# A minibinder on the arginine repressor

The surface under this binder combines an exposed β-strand edge with neighbouring helices and loops, and mixes hydrophobic side chains with charged ones. It belongs to the arginine repressor of Spirochaetota, possibly represented here by only part of the protein.

Target sequence: MKERSQRLRKIRELIRENRIESQEALLERLHDENYKVTQATLSRDLKFLKVGKISDGWSGYYYALPEDENSNESEKGLVQDMHRGVVSMEFSGNLGVIKTRQGHADSVAFALDKLNLPEVLGSVAGDDTIFVVLREGVTKEDLLQTFRERIPEIGT

Starting binder, 63 residues: RRRRFSAAILRRAYELYEYLERNGIGEVVVPVPSRDGELRIRVRVERDENDEPFWEVEELRRR

Predicted starting complex, target first:
């Protein structure tokens, strides 16, 4: 945990502060910082951190992070983001509509996605509204039960 | 030559990626708000050399 946690923090820092244009370049920077990282391990770390690529439309790209730096450090933070942001939730069939405080939809949607709910097919966030699509056969009550089981600190 | 996406756009790209990956869809093109009006972005599900999925986003400057 200590080494992995420190490594993950360094990877975020490098991507945030630099234009990293290849996995090899990122690997070299980590090795220069004395992190013993294989290419396979780095690949899994990048997936865990949700790192993606911004393409220039040709053959070049660079790494990017999808989130602000503190929004997913802990499950407690995710729970707090949801508690602060959600105003209401209603369902129409498999489509859920979550209203949020102004400007909070992205953080609430991010928190919802980080909980890795198998019942949720996907979500799209606007500024104050999130559309959530549930998998076929999932009821509102199934989802609420999952919330109670996954988020014991909220007091649902 | 290179355009930095806002945090909101990058977050939306990741959200679209999760939907695409869960549903086995390869890519999507959507409009997103920006400071200069509206952008069109392409979000793809890609795999690296270790078969790990990741997202890729590209601004479309279509003419």
């Amino acid at each position: 945990m200590k080494e992995r946690s420190q490594r993950l923090r360094k990877i975020r820092e490098l991507i945030r502060e630099n234009r990293i244009e290849s996995q090899e370049a990122l690997l070299e920077r980590l090795h220069d910082e004395n992190y013993k990282v294989t290419q396979a391990t780095l690949s899994r770390d990048l997936k865990f951190l949700k790192v993606g690529k911004i393409s220039d439309g040709w053959s070049g790209y660079y790494y990017a992070l999808p989130e602000d730096e503190n929004s997913n450090e802990s499950e407690k933070g995710l729970v707090q983001d949801m508690h602060r942001g959600v105003v209401s939730m209603e369902f129409s069939g498999n489509l859920g509509v979550i209203k949020t405080r102004q400007g909070h939809a992205d953080s609430v949607a991010f928190a919802l996605d980080k909980l890795n709910l198998p019942e949720v097919l996907g979500s799209v966030a606007g500024d104050d509204t999130i559309f959530v699509v549930l998998r076929e056969g999932v009821t509102k009550e199934d989802l609420l039960q999952t919330f109670r089981e996954r988020i014991p600190e909220i007091g649902t | 030559r290179r355009r930095r996406f806002s945090a909101a756009i990058l977050r939306r790209a990741y959200e679209l990626y999760e939907y695409l990956e869960r549903n086995g869809i390869g890519e999507v093109v959507v409009p997103v708000p920006s400071r200069d009006g509206e952008l069109r972005i392409r979000v793809r599900v890609e795999r690296d050399e270790n078969d790990e999925p990741f997202w890729e986003v590209e601004e479309l400057r279509r003419r």

The binder's third strand pairs with target Lys53 and Ser55 through backbone hydrogen bonds, while its helix lies over target Ile54 and Pro66. All structures and binding effects are computed, coming from a model's assessment of the predicted interface rather than from measurement.

Each candidate carries binder mutations and is compared with the parent, the best design so far. Its mutations are kept only if it becomes the new parent.

## The helix and the adjoining strand

The first candidate, E15M with R22H, leaves predicted affinity essentially unchanged. Glu15 sits near the like-charged target Asp113, whereas Met15 rests against target Phe110; His22 loses a faint contact with target Asn116. The binder repositions, and the seemingly favorable exchange brings no net gain.

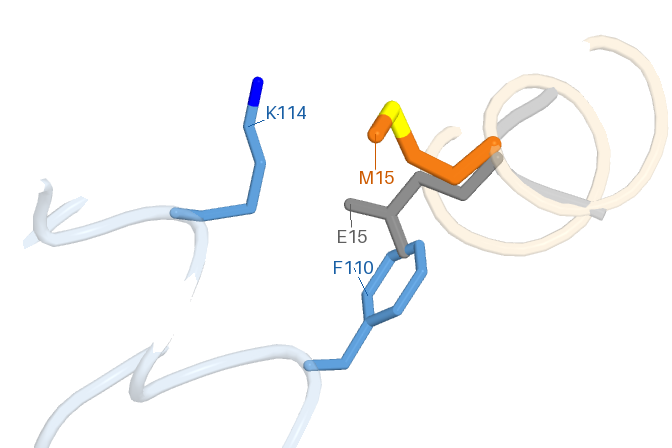
E15M beside target Phe110 and Lys114, with the old side chain gray, the new one orange and target residues blue, as in all close-ups. Dashes in these pictures mark polar contacts in a single prediction; the discussion ignores those that don't recur across predictions.

With L10F and Y14F, predicted binding is far weaker, and the model cannot place the binder reliably. In the parent, Leu10 touches target Ile54 and Ala64, and Tyr14 touches target Lys50 and Pro66. Crowding by the larger Phe10 is plausible but unproven.

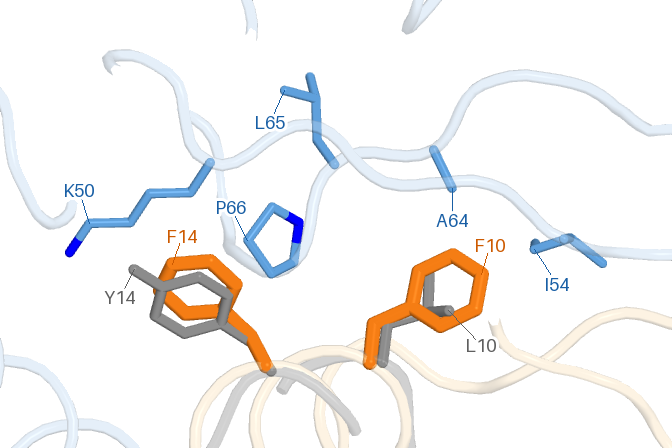
L10F and Y14F overlaid on the parent's pose, near target Lys50, Ile54, Ala64 and Pro66.

L10M with F54L is predicted to bind about as well as the parent. Met10 keeps target Ile54 and trades Ala64 for Pro66, while Leu54, on the third strand, adds target Gly52 to the existing Lys53 contact. Both sites appear to tolerate these aliphatic replacements.

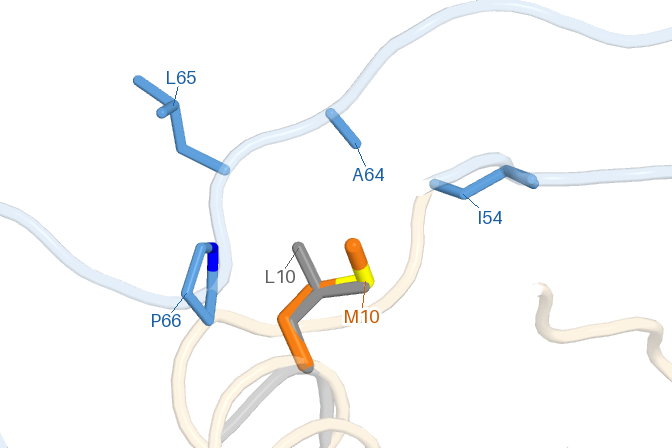
L10M near target Ile54, Ala64, Leu65 and Pro66.

Combining Y14D with E15R gives a poorer predicted binder, with an uncertain placement. Arg15 could in principle complement target Asp113, but Asp14 puts a small, charged group where a ring covered target Lys50 and Pro66. That lost packing may outweigh any attraction.

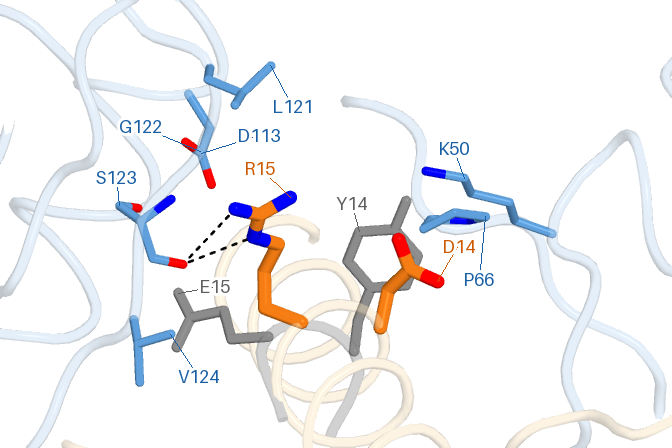
Y14D and E15R near target Lys50, Pro66 and Asp113.

The modelled interface deteriorates with E52K and P53Q, at the start of the third strand. Binder Glu52 loses its salt bridge to target Lys47, and the replacement lysine merely grazes target Ser43. Gln53 also gives up the proline's contact with target Lys47, suggesting that this lysine is better served by an acid and a compact ring.

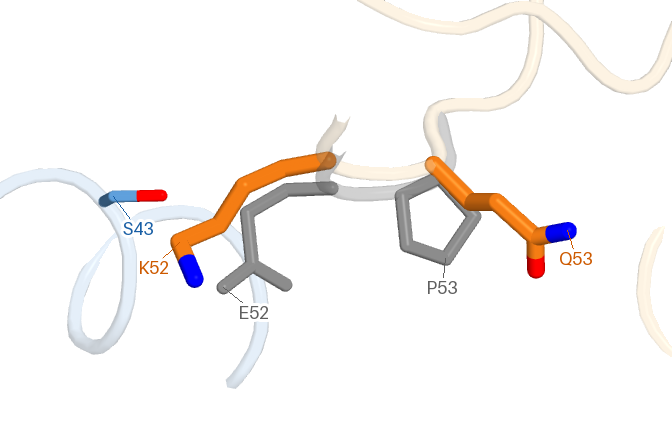
E52K and P53Q near target Ser43.

Predicted affinity decreases for R12S with E15L. Arg12 only brushes target Ala125, and neither new side chain holds a steady contact. The binder moves and its Asn50 leaves target Ser43, but the contacts offer no clear cause. Again, removing Glu15 from beside target Asp113 is not enough to help.

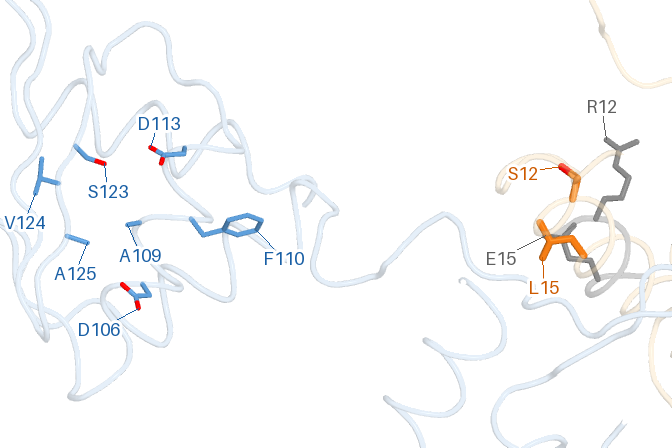
R12S and E15L near target Phe110, Asp113 and Ala125.

## The rim of the interface

R22Q with E49S makes no appreciable difference to predicted binding. Helix position 22 loses its marginal contact with target Asn116. In the loop before the third strand, Ser49 preserves the glutamate's hydrogen bond to target Gln39, though not its packing, so a small polar residue seems sufficient.

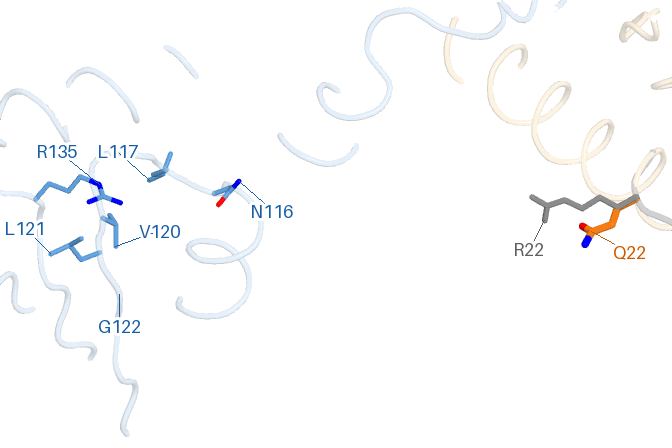
R22Q near target Asn116, Leu117 and Arg135.

The modelled interface also holds steady with R2P and R22E. Pro2, in the N-terminal loop, removes a positive charge from beside target Arg19, and Glu22 makes no lasting contact. Position 22 has now accepted quite different side chains, as expected at a peripheral site.

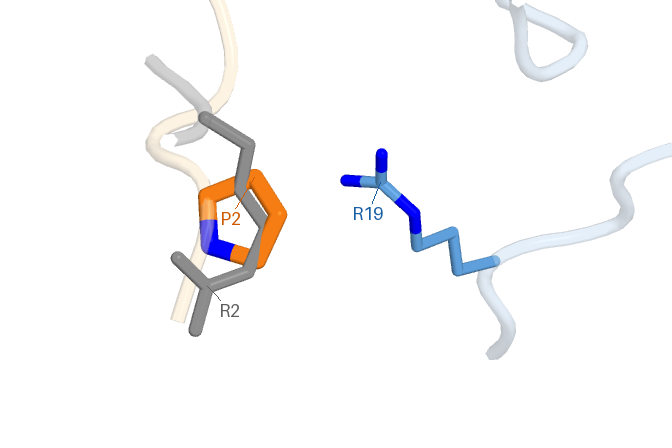
R2P beside target Arg19.

## The paired strands and their neighbours

The candidate carrying R1S and E56V is a better predicted binder and becomes the parent. Position 1 has no steady contact before or after. Glu56 lies against target Lys53 and Ser55, while Val56 keeps only Lys53; as the binder resettles, its Glu52 also lies against target Lys47. Valine's preference for β-strands may support the pairing, although neither mutation is tested alone.

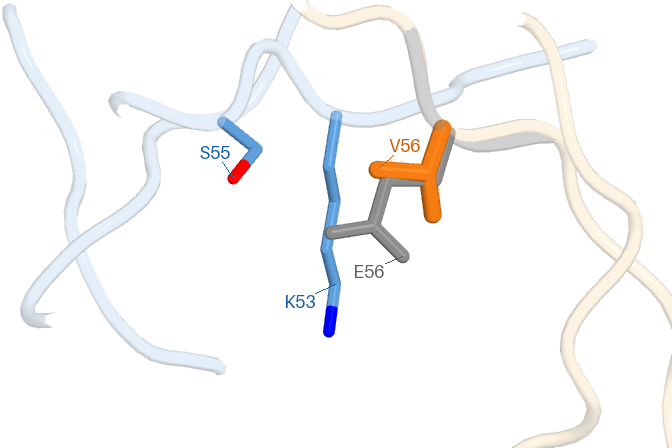
E56V beside target Lys53 and Ser55.

Y14F with the reversion V56E is predicted to bind worse. Phe14 retains target Lys50 and Pro66, and Glu56 regains target Ser55 and hydrogen-bonds to target Tyr61, so more contacts need not mean a better design. The result fits a benefit from Val56, but the missing tyrosine hydroxyl could also matter.

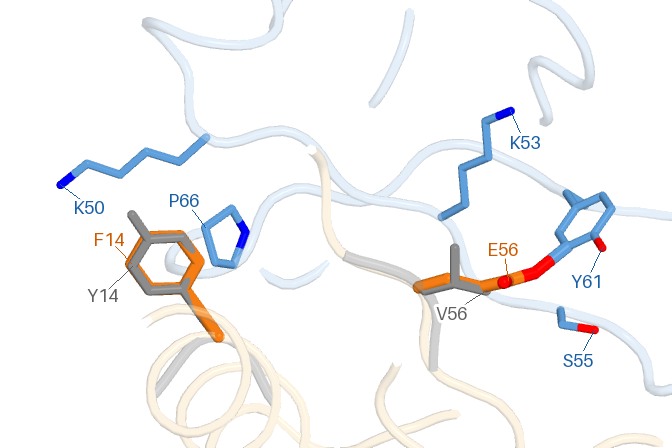
V56E and Y14F near target Lys50, Lys53, Ser55, Tyr61 and Pro66.

Predicted affinity decreases sharply with R11Q and W55L, and no dependable binding arrangement emerges. In this parent, Arg11 touches target Glu67. Trp55 covers target Val51, Gly52, Ala64, Leu65 and Pro66 and hydrogen-bonds to the backbone of target Lys50. Leucine offers neither the broad ring nor its NH donor, a likely reason for the loss.

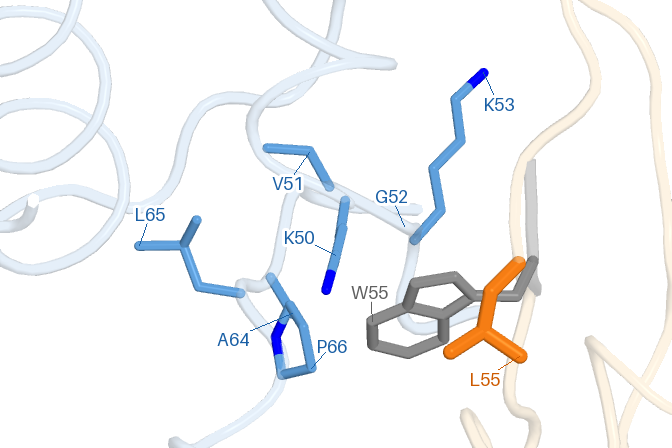
W55L overlaid on the parent's pose, near target Lys50, Val51, Gly52, Ala64 and Pro66.

L10I with W55D is likewise a far poorer predicted binder, which the model cannot position with confidence. Ile10 changes the shape of the residue facing target Ile54, and Asp55 brings a charge to a largely nonpolar patch. Both candidates lacking Trp55 fare badly, which implicates the tryptophan without isolating it.

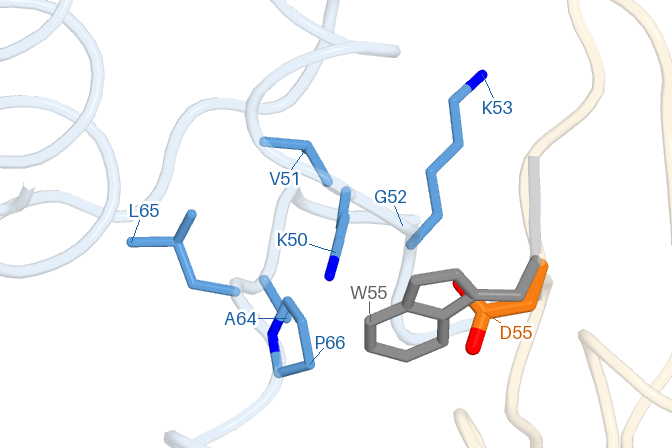
W55D overlaid on the parent's pose, near target Val51, Gly52, Ala64, Leu65 and Pro66.

## The N-terminal loop and its surroundings

R3A with R4G leaves predicted binding much the same. Arg3 has no steady partner, Arg4 only skims target Tyr62, and their replacements make no lasting contact. These arginine side chains seem to contribute little.

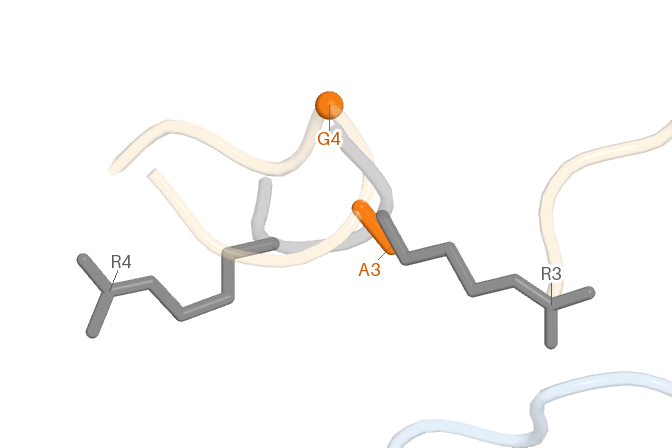
R3A and R4G, with no target residue close enough to be drawn.

With R4F and F54M, the modelled interface improves, and this candidate becomes the parent. Phe4 settles among target Arg19, Tyr62, Gly103 and His104. Met54 extends beyond target Lys53 to Leu46, Val51, Gly52 and Tyr63. In the adjusted pose, the backbones of binder Arg3 and Ala7 hydrogen-bond to target Tyr62 and Asp81, respectively. Both mutations plausibly bury more nonpolar surface, so the credit cannot be divided.

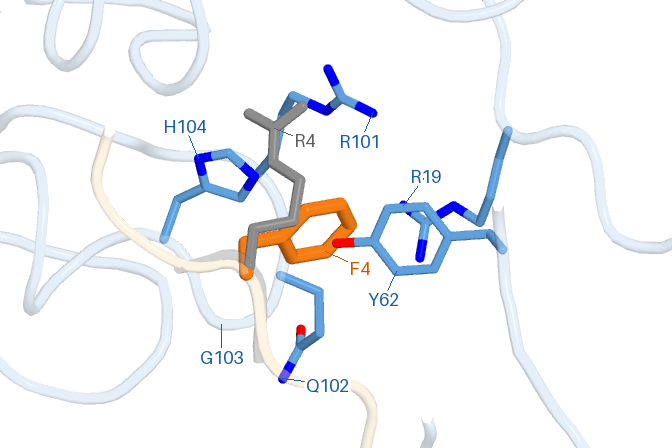
R4F among target Arg19, Tyr62, Gly103 and His104.

Predicted binding is weaker for R2P with A7K. Pro2 now reaches target Ile54, Ser55, Asp56 and Tyr62, but binder Phe4 loses Tyr62. Lys7 keeps the alanine's contact with target Glu67 yet loses the backbone bond to target Asp81. The long lysine may fit poorly, or the proline, tolerated earlier, may disturb the loop now that it holds Phe4.

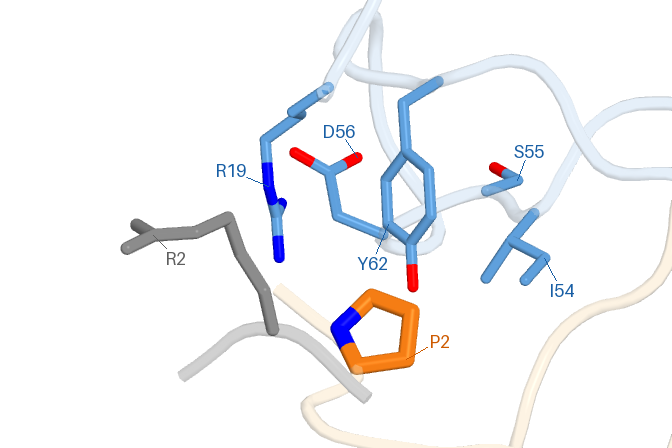
R2P near target Arg19, Ile54, Ser55, Asp56 and Tyr62.

F4G with E58M is predicted to bind far worse. Met58 touches target Ser55 just as the glutamate does, whereas Gly4 loses all the ring's contacts. The backbone bonds to target Tyr62 and Asp81 disappear too. Glycine was tolerated in place of arginine, so the likely cost is losing Phe4 as an anchor.

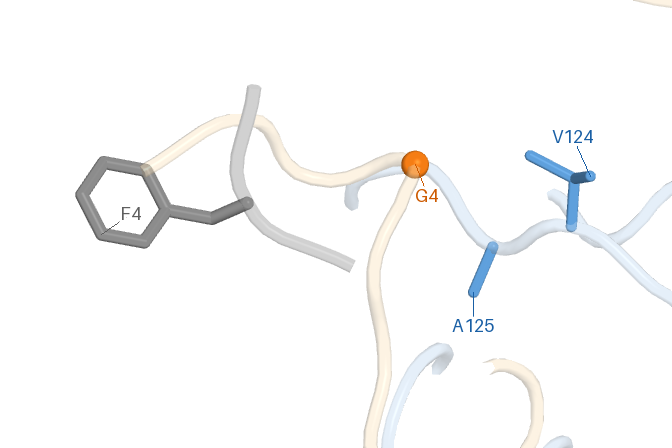
F4G with target Val124 and Ala125.

## The acidic patches

Predicted affinity is about level for A7S with D36R. Ser7, on the helix, keeps the alanine's contacts and adds a hydrogen bond to target Asp81. In a binder loop, Arg36 turns a like-charge approach to target Asp106 into a salt bridge. Such polar pairs compete with water, which may explain the lack of gain.

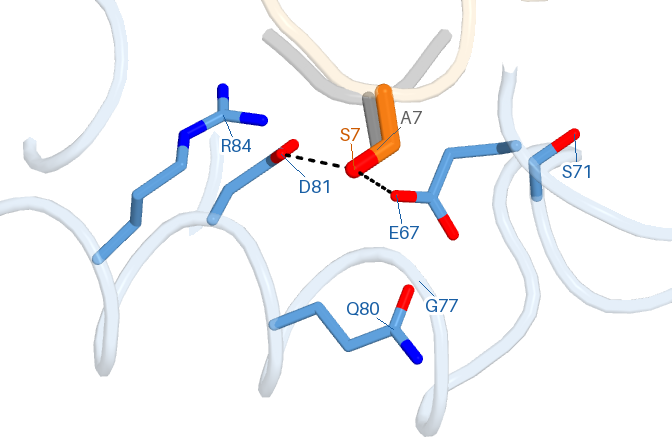
A7S near target Glu67, Asp81 and Arg84.

Pairing D36R with E59K makes the modelled interface deteriorate. This time Arg36 lies against target Ala125 and forms no salt bridge. Lys59, replacing a third-strand glutamate with no steady contact, makes only glancing contacts around target Ser55, His104 and Asp106. The binder moves and its Ala7 leaves target Glu67. Since the previous candidate tolerates Arg36, Lys59 is the likelier cause.

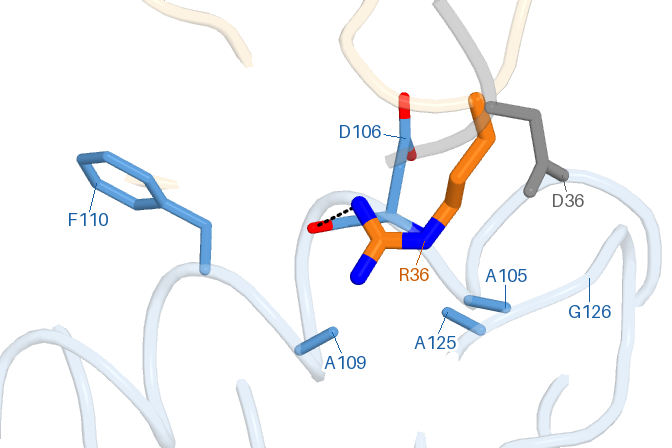
D36R near target Asp106, Phe110 and Ala125.

## What the target wants from a binder

The best design carries R1S, R4F, F54M and E56V. It is a far better predicted binder than the starting design, and its interface is modelled with confidence.

Final binder: SRRFFSAAILRRAYELYEYLERNGIGEVVVPVPSRDGELRIRVRVERDENDEPMWVVEELRRR

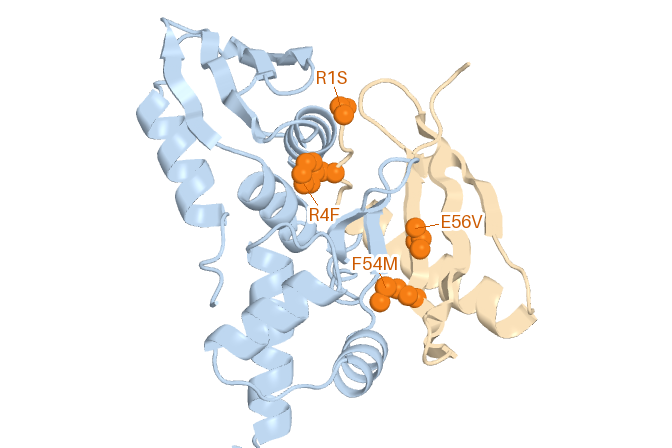
The final complex, with the target pale blue, the binder pale orange and side chains that differ from the start as orange spheres.

The predictions favor a binder strand paired with target Lys53 and Ser55 through the backbones of binder Trp55 and Val57. Along that strand, they favor tryptophan at 55 for its broad ring and hydrogen bond, flexible hydrophobic methionine at 54, valine at 56, and Glu52 and Pro53 facing target Lys47.

Elsewhere on the binder, they favor an aromatic ring at 4 beside target Tyr62 and His104, a small residue at 7, leucine or methionine at 10 against target Ile54, and tyrosine at 14 over target Lys50 and Pro66. Position 22 appears permissive.

The changes to avoid, as far as paired mutations can show, are stripping the rings from binder positions 4, 14 or 55, enlarging 7 or 10, and reversing the charge at 52 or 59. Relieving like-charge contacts at the rim brings no predicted gain by itself in these candidates; the predictions lean instead toward well-fitted nonpolar packing around the paired strands and the N-terminal loop.